A tryptophan in a loop, right next to an arginine, is the most distinctive residue of this site on a Streptomyces nucleic acid-binding protein. None of the binders here has been made or tested, so structures and outcomes alike are predictions.

Target sequence: MATTYDFPSDLLAGQEELHQVRAELSALLKRLPWSVEPLDGFSDENGWRKVERPASPGWSADEQAEVEKLRRRERELAVFVSTHRYWSEITGPDQVTARSELKRAHEDPARKTPPGNT

Starting minibinder, 93 residues: QLEKLIFLYYDLIEAEERGGRGASKILKRIKEVLSSEFLINLGSEWVEYAESEKQKKSASILKNIIDKLKNGEEVSDEEIEKALDAFMYFLVD

Predicted starting complex, target first:
Amino acid sequence: MATTYDFPSDLLAGQEELHQVRAELSALLKRLPWSVEPLDGFSDENGWRKVERPASPGWSADEQAEVEKLRRRERELAVFVSTHRYWSEITGPDQVTARSELKRAHEDPARKTPPGNT
Amino acid sequence: QLEKLIFLYYDLIEAEERGGRGASKILKRIKEVLSSEFLINLGSEWVEYAESEKQKKSASILKNIIDKLKNGEEVSDEEIEKALDAFMYFLVD
């Protein structure tokens, strides 16, 4: 069922930027070694699963700075979106559905109205 | 409490990227935050009102762990990580 929620524009913009930042960060991290600092490989037998990590050369200073910038912004946006006052206006099952719809709002053609001649 | 949980989530990610230094301390703090009445109630609402298949998968994970937290039962670090991931799914993912 398609339920249309009238999200505030700042919430929509925040979610859109959060999506972009998460995508950029994910792509960057896939190209990087698993650890920030050079570390020898290891196998951890104490966890839920045996964890095995290869040796890592670490990240360059430029790579560290780029990840730090993106992650700082991601954290800020995650807090903004998750604690927005709009959620106090929605209760019960509607909040679960509305949060799910917000995450896909950038794909909704009805919400991508071009700026008018205002 | 919700902002605190989100900060701890990113702190945990960064600890794992540094070989896990301090992760155990961060997980203990996450357990304390997740045990709060506010987050237990919020998580219980999400479990109750989940409708989509993806929501129900996250809710199933969350229900088991929330029930343990309500009763003061021991939860493992892995269980705390899974509960945290389920919360983050409902919040931003």

That tryptophan is the target's Trp48. The binder's first helix lies along target Arg71, Glu74, Arg75, Ala78 and Val79, while its tail reaches target Leu18 and Arg22. Each candidate is made from the running best and compared with it. All mutations are in the binder.

## Candidate 1: Glu16Phe

Glu16Phe is predicted to be neutral and is not kept. The glutamate, in helix 1, only grazes target Trp34. The ring grazes Trp34 and Arg49, apparently finding little surface to bury.

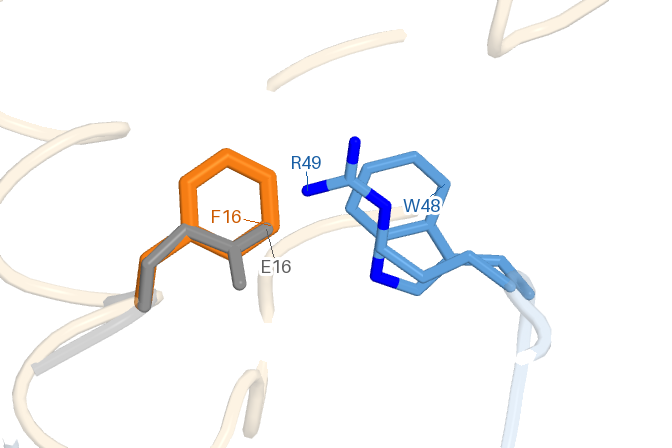
Glu16Phe beside target Trp48 and Arg49, with the old side chain gray, the new one orange and target residues blue. These views use one predicted model apiece and draw its polar contacts as dashes; the discussion ignores those that don't recur across predictions.

## Candidate 2: Glu14Pro, Trp46Phe, Glu78Gln

Together, Glu14Pro, Trp46Phe and Glu78Gln come out behind in the prediction. Phe46 gains packing against target Val96 and Arg99, but position 14 loses its salt bridge to target Arg75, and position 78 leaves target Trp48. Binder Glu17 also loses its backbone hydrogen bond to target Val36. Proline may distort helix 1, though its effect is not isolated.

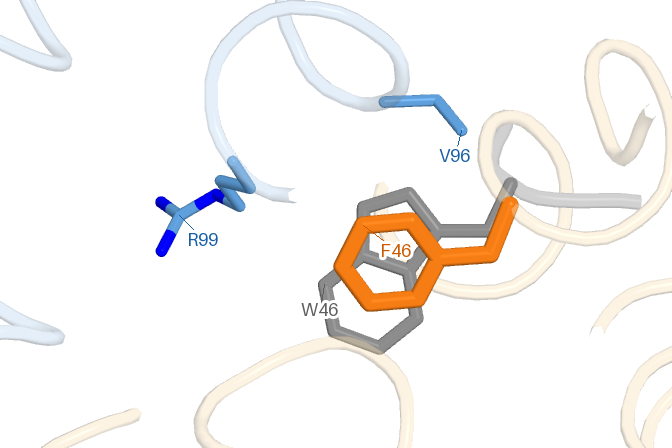
Trp46Phe with target Val96 and Arg99.

## Candidate 3: Val92Tyr

Predicted binding is improved by Val92Tyr, which gives a new running best. Both side chains rest on target Leu18 and Ala78, and the larger ring plausibly covers this nonpolar patch more fully. The gain comes despite a lost salt bridge between binder Asp11 and target Arg75.

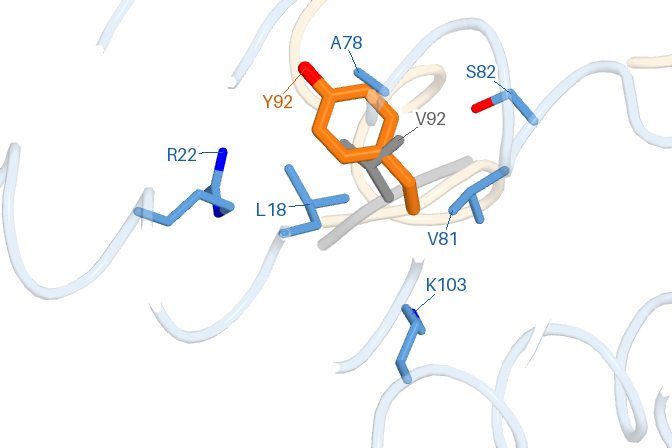
Val92Tyr among target Leu18, Arg22, Ala78 and their neighbors.

## Candidate 4: Tyr89Phe

Tyr89Phe is inferior by the score. Tyr89, in helix 5, has a backbone hydrogen bond with target Lys103, which Phe89 hardly contacts. Binder Phe90 picks up such a bond, but binder Asp93 loses its salt bridge to target Arg22, suggesting that removing the hydroxyl shifts the tail.

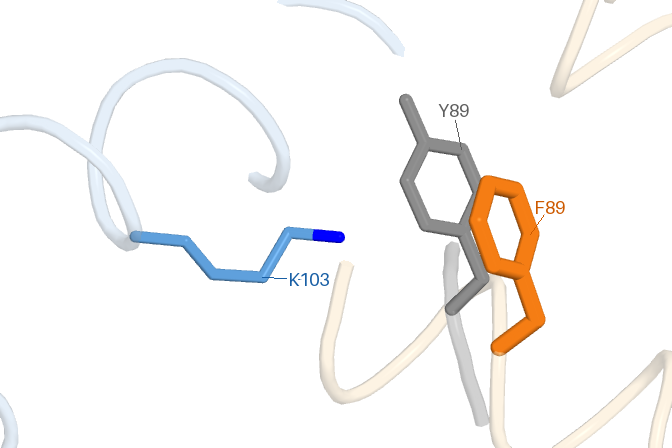
Tyr89Phe beside target Lys103.

## Candidate 5: Ile6Val, Glu81Gln

With Ile6Val and Glu81Gln, predicted binding is weaker. Val6 still meets target Ala78 and Val79, with one carbon fewer to bury. Gln81 stays against target Trp48 but gives up the salt bridge to Arg49. This pair alone cannot tell us which mutation is responsible.

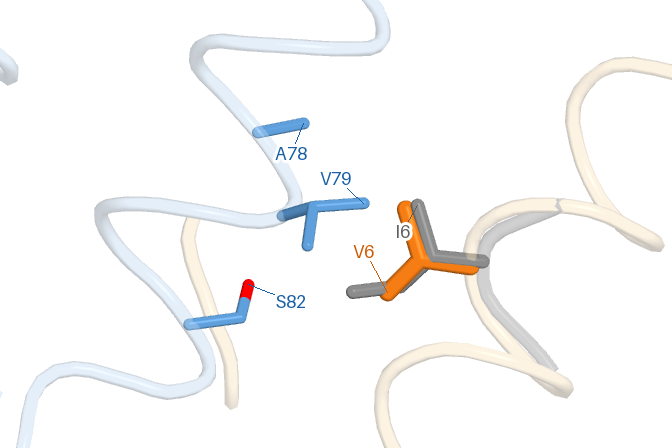
Ile6Val with target Ala78, Val79 and Ser82.

## Candidate 6: Ala15Ile, Glu81Lys, Leu91Phe

The combination of Ala15Ile, Glu81Lys and Leu91Phe is predicted to be strongly deleterious. Position 15 has no lasting target contact either way. Lys81 loses both target Trp48 and Arg49, possibly repelled by the arginine. Phe91 keeps target Ser82 and adds Arg99. Charge reversal is a reasonable suspect, but added bulk at 15 or 91 could also matter.

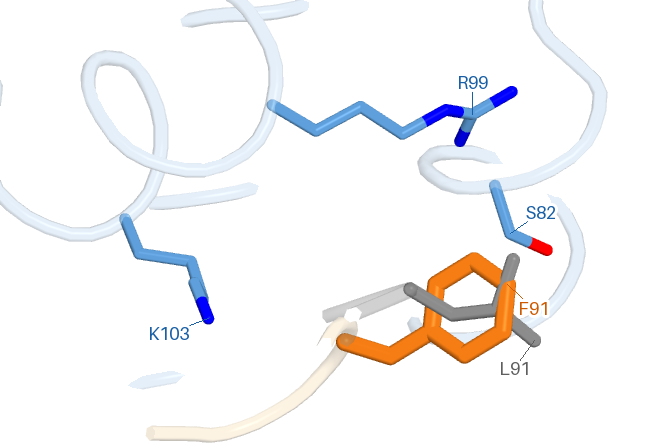
Leu91Phe near target Ser82, Arg99 and Lys103.

## Candidate 7: Ile6Leu, Arg18Phe

Ile6Leu plus Arg18Phe comes out far behind in the prediction. Leu6 holds target Val79 but loses Ala78, so branching may matter here. Phe18 keeps target Val36 and adds Glu37, placing a nonpolar ring by an acid. Binder Glu14 also loses its contacts with target Arg71 and Arg75. Either mutation could be to blame.

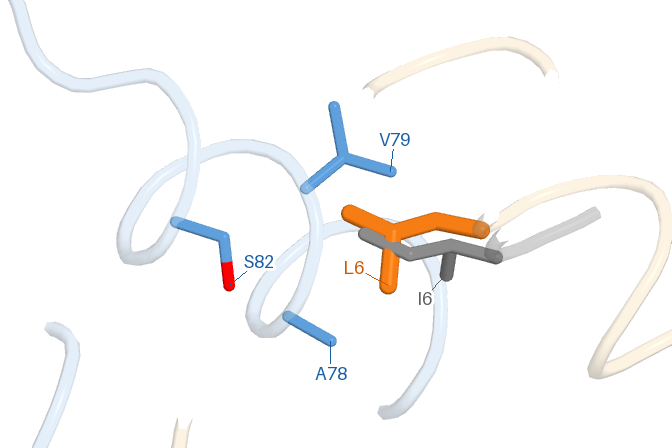
Ile6Leu facing target Ala78, Val79 and Ser82.

## Candidate 8: Glu3Asp, Glu81Tyr

Glu3Asp and Glu81Tyr leave predicted binding essentially unchanged, and neither is kept. The shorter Asp3 only brushes target Val79, where glutamate packs. Tyr81 lies against target Trp48 and Arg49, with a hydrogen bond replacing the salt bridge. The effects may be small, or may cancel.

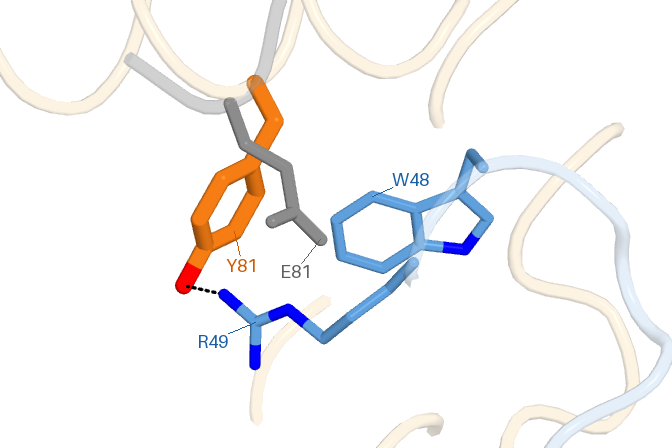
Glu81Tyr beside target Trp48 and Arg49.

## Candidate 9: Glu81Leu

Glu81Leu comes out level in the prediction, so the running best stands. Leucine retains contact with target Trp48 and cannot form the salt bridge to Arg49, which therefore looks dispensable. That shifts suspicion in candidate 5 toward Ile6Val.

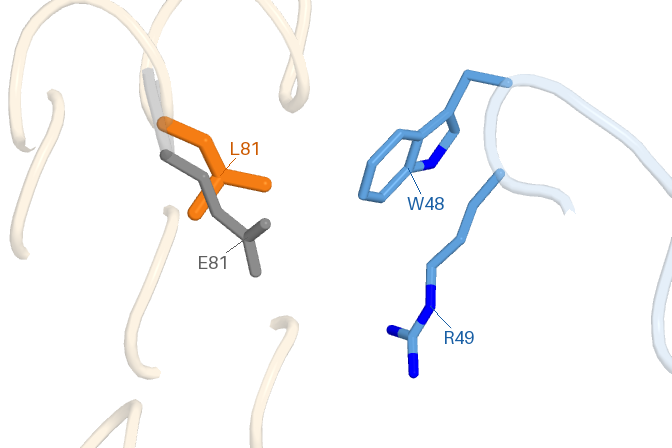
Glu81Leu with target Trp48 and Arg49.

## Candidate 10: Ile6Val, Asp93Tyr

Predicted binding is greatly reduced by Ile6Val with Asp93Tyr. Val6 again keeps target Ala78 and Val79, while Tyr93 trades the salt bridge with target Arg22 for simple packing. The drop is larger than in candidate 5, suggesting that this charge pair matters, although Asp93Tyr is not tested alone.

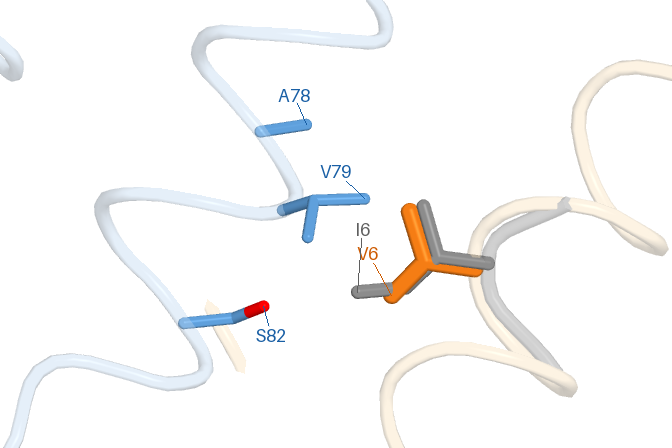
Ile6Val next to target Ala78, Val79 and Ser82.

## Candidate 11: Leu91Asp

Leu91Asp is far inferior by the score. Leucine sits against target Ser82, whereas the variant cannot be placed reliably, so its contacts are unknown. A likely cause is the cost of stripping water from a charged group where a hydrophobic one fits.

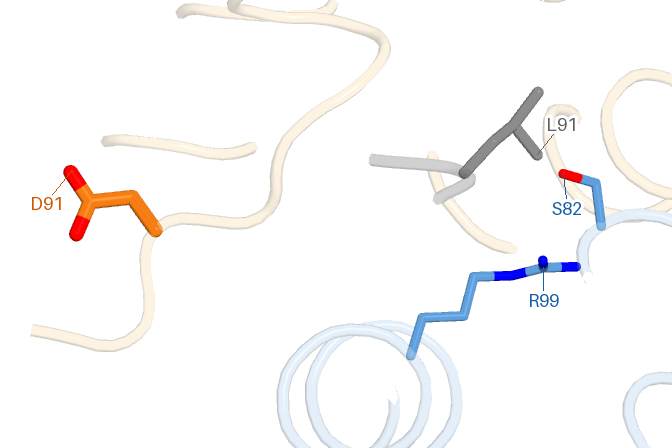
Leu91Asp, laid onto the earlier design's pose, near target Ser82 and Arg99.

## Candidate 12: Tyr92Phe

Tyr92Phe is predicted to be deleterious. Both rings contact target Leu18 and Ala78, so the contacts do not explain the loss. The hydroxyl seems to contribute, without an identified hydrogen-bond partner.

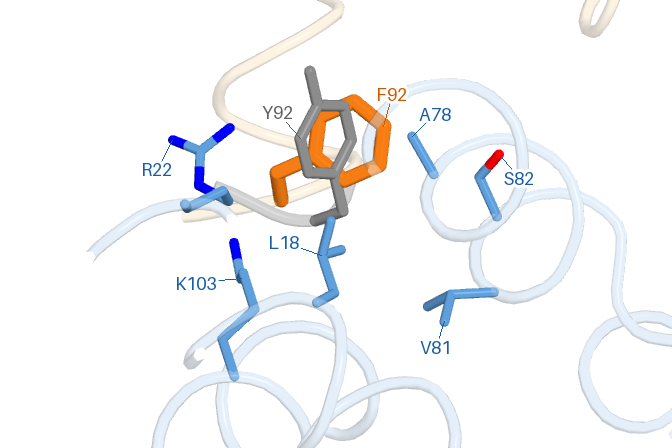
Tyr92Phe among target Leu18, Arg22, Ala78 and nearby residues.

## Candidate 13: Glu16Asp, Ala23Met, Glu51Lys

Glu16Asp, Ala23Met and Glu51Lys come out ahead in the prediction, and all three are carried forward. In the running best, Glu16 rests on target Trp48; Asp16 instead forms salt bridges with target Arg49 and Arg53. Met23 reaches from helix 2 to Trp48 and Arg49, where alanine makes no stable contact. Lys51 merely skims target Thr97. The first two look the likelier contributors, but neither is isolated.

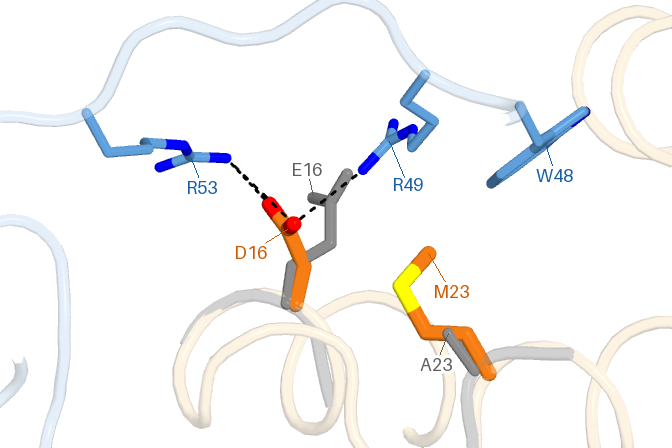
Glu16Asp and Ala23Met with target Trp48, Arg49 and Arg53.

## Candidate 14: Ser24Glu

Predicted binding is about the same with Ser24Glu, and the running best is unchanged. Neither side chain makes a persistent contact with the target in this setting.

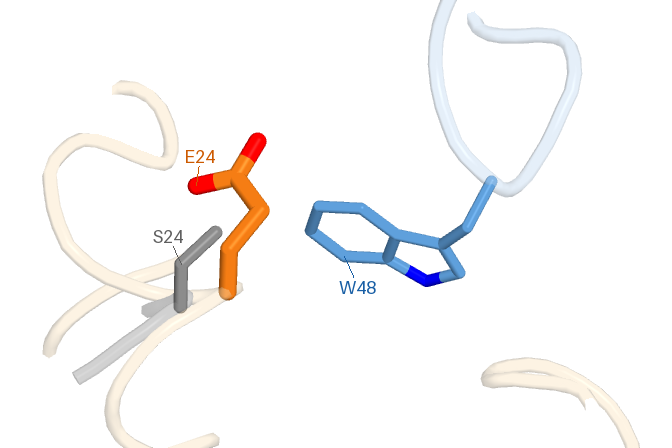
Ser24Glu near target Trp48.

## Candidate 15: Gln55Glu

Gln55Glu is neutral in the prediction and is set aside. Glutamine, in helix 4, lightly touches target Val96 and Ser100, while glutamate hydrogen-bonds to Ser100. The new bond may only repay those lost with water.

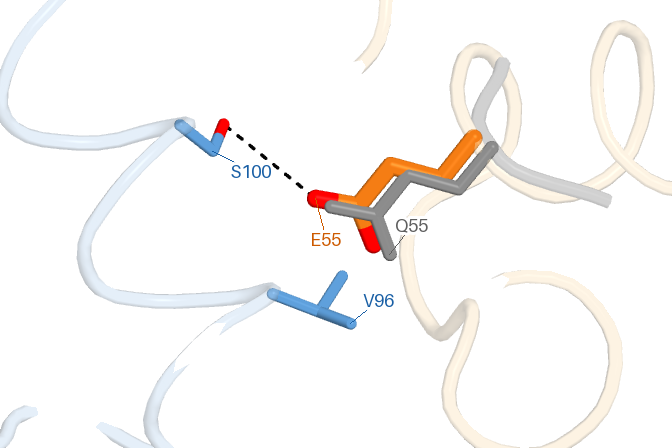
Gln55Glu with target Val96 and Ser100.

## Candidate 16: Ser24Glu, Asp77Phe

Ser24Glu with Asp77Phe is superior by the score, and both are kept. Phe77 replaces a carboxylate against target Trp48 with an aromatic ring, a natural partner for an indole. Glu24 now touches Trp48 too, while binder Glu81 loses its salt bridge to target Arg49. Since Ser24Glu alone is neutral, Phe77 probably drives the gain, by itself or together with Glu24.

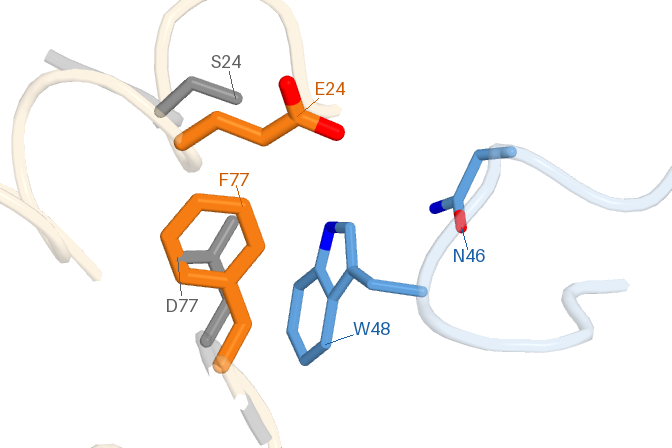
Asp77Phe and Ser24Glu beside target Asn46 and Trp48.

## What the predictions favor

Candidate 16 is the overall best, far ahead of the start in the prediction. It carries Glu16Asp, Ala23Met, Ser24Glu, Glu51Lys, Asp77Phe and Val92Tyr.

Final sequence: QLEKLIFLYYDLIEADERGGRGMEKILKRIKEVLSSEFLINLGSEWVEYAKSEKQKKSASILKNIIDKLKNGEEVSFEEIEKALDAFMYFLYD

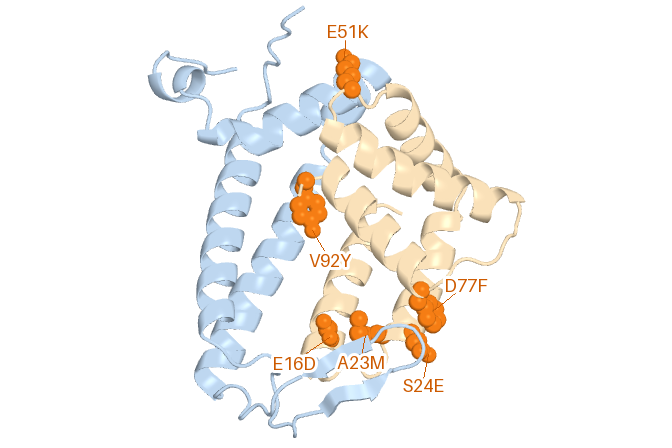
The final complex, with the target pale blue, the binder pale orange and side chains that differ from the start as orange spheres.

Along helix 1, the favored design sets binder Ile6, Phe7 and Tyr10 against the target helix running through Arg71 and Val79, with binder Glu14 and Glu17 pairing with target Arg75 and Arg71. At the tail, the predictions favor tyrosine over phenylalanine at 89 and 92, leucine at 91, and probably an acid at 93 for target Arg22.

Around target Trp48, they favor nonpolar and aromatic packing from binder Met23 and Phe77, with Asp16 facing target Arg49 and Arg53, though this evidence comes from combined mutations. Binder position 81 tolerates leucine and apparently tyrosine, and an extra hydrogen bond from 55 brings no evident gain.

The clearest thing to avoid is aspartate at 91. Proline at 14, valine or leucine at 6, phenylalanine at 18, lysine at 81 and tyrosine at 93 are also suspect, each appearing only in combinations with weaker predicted binding.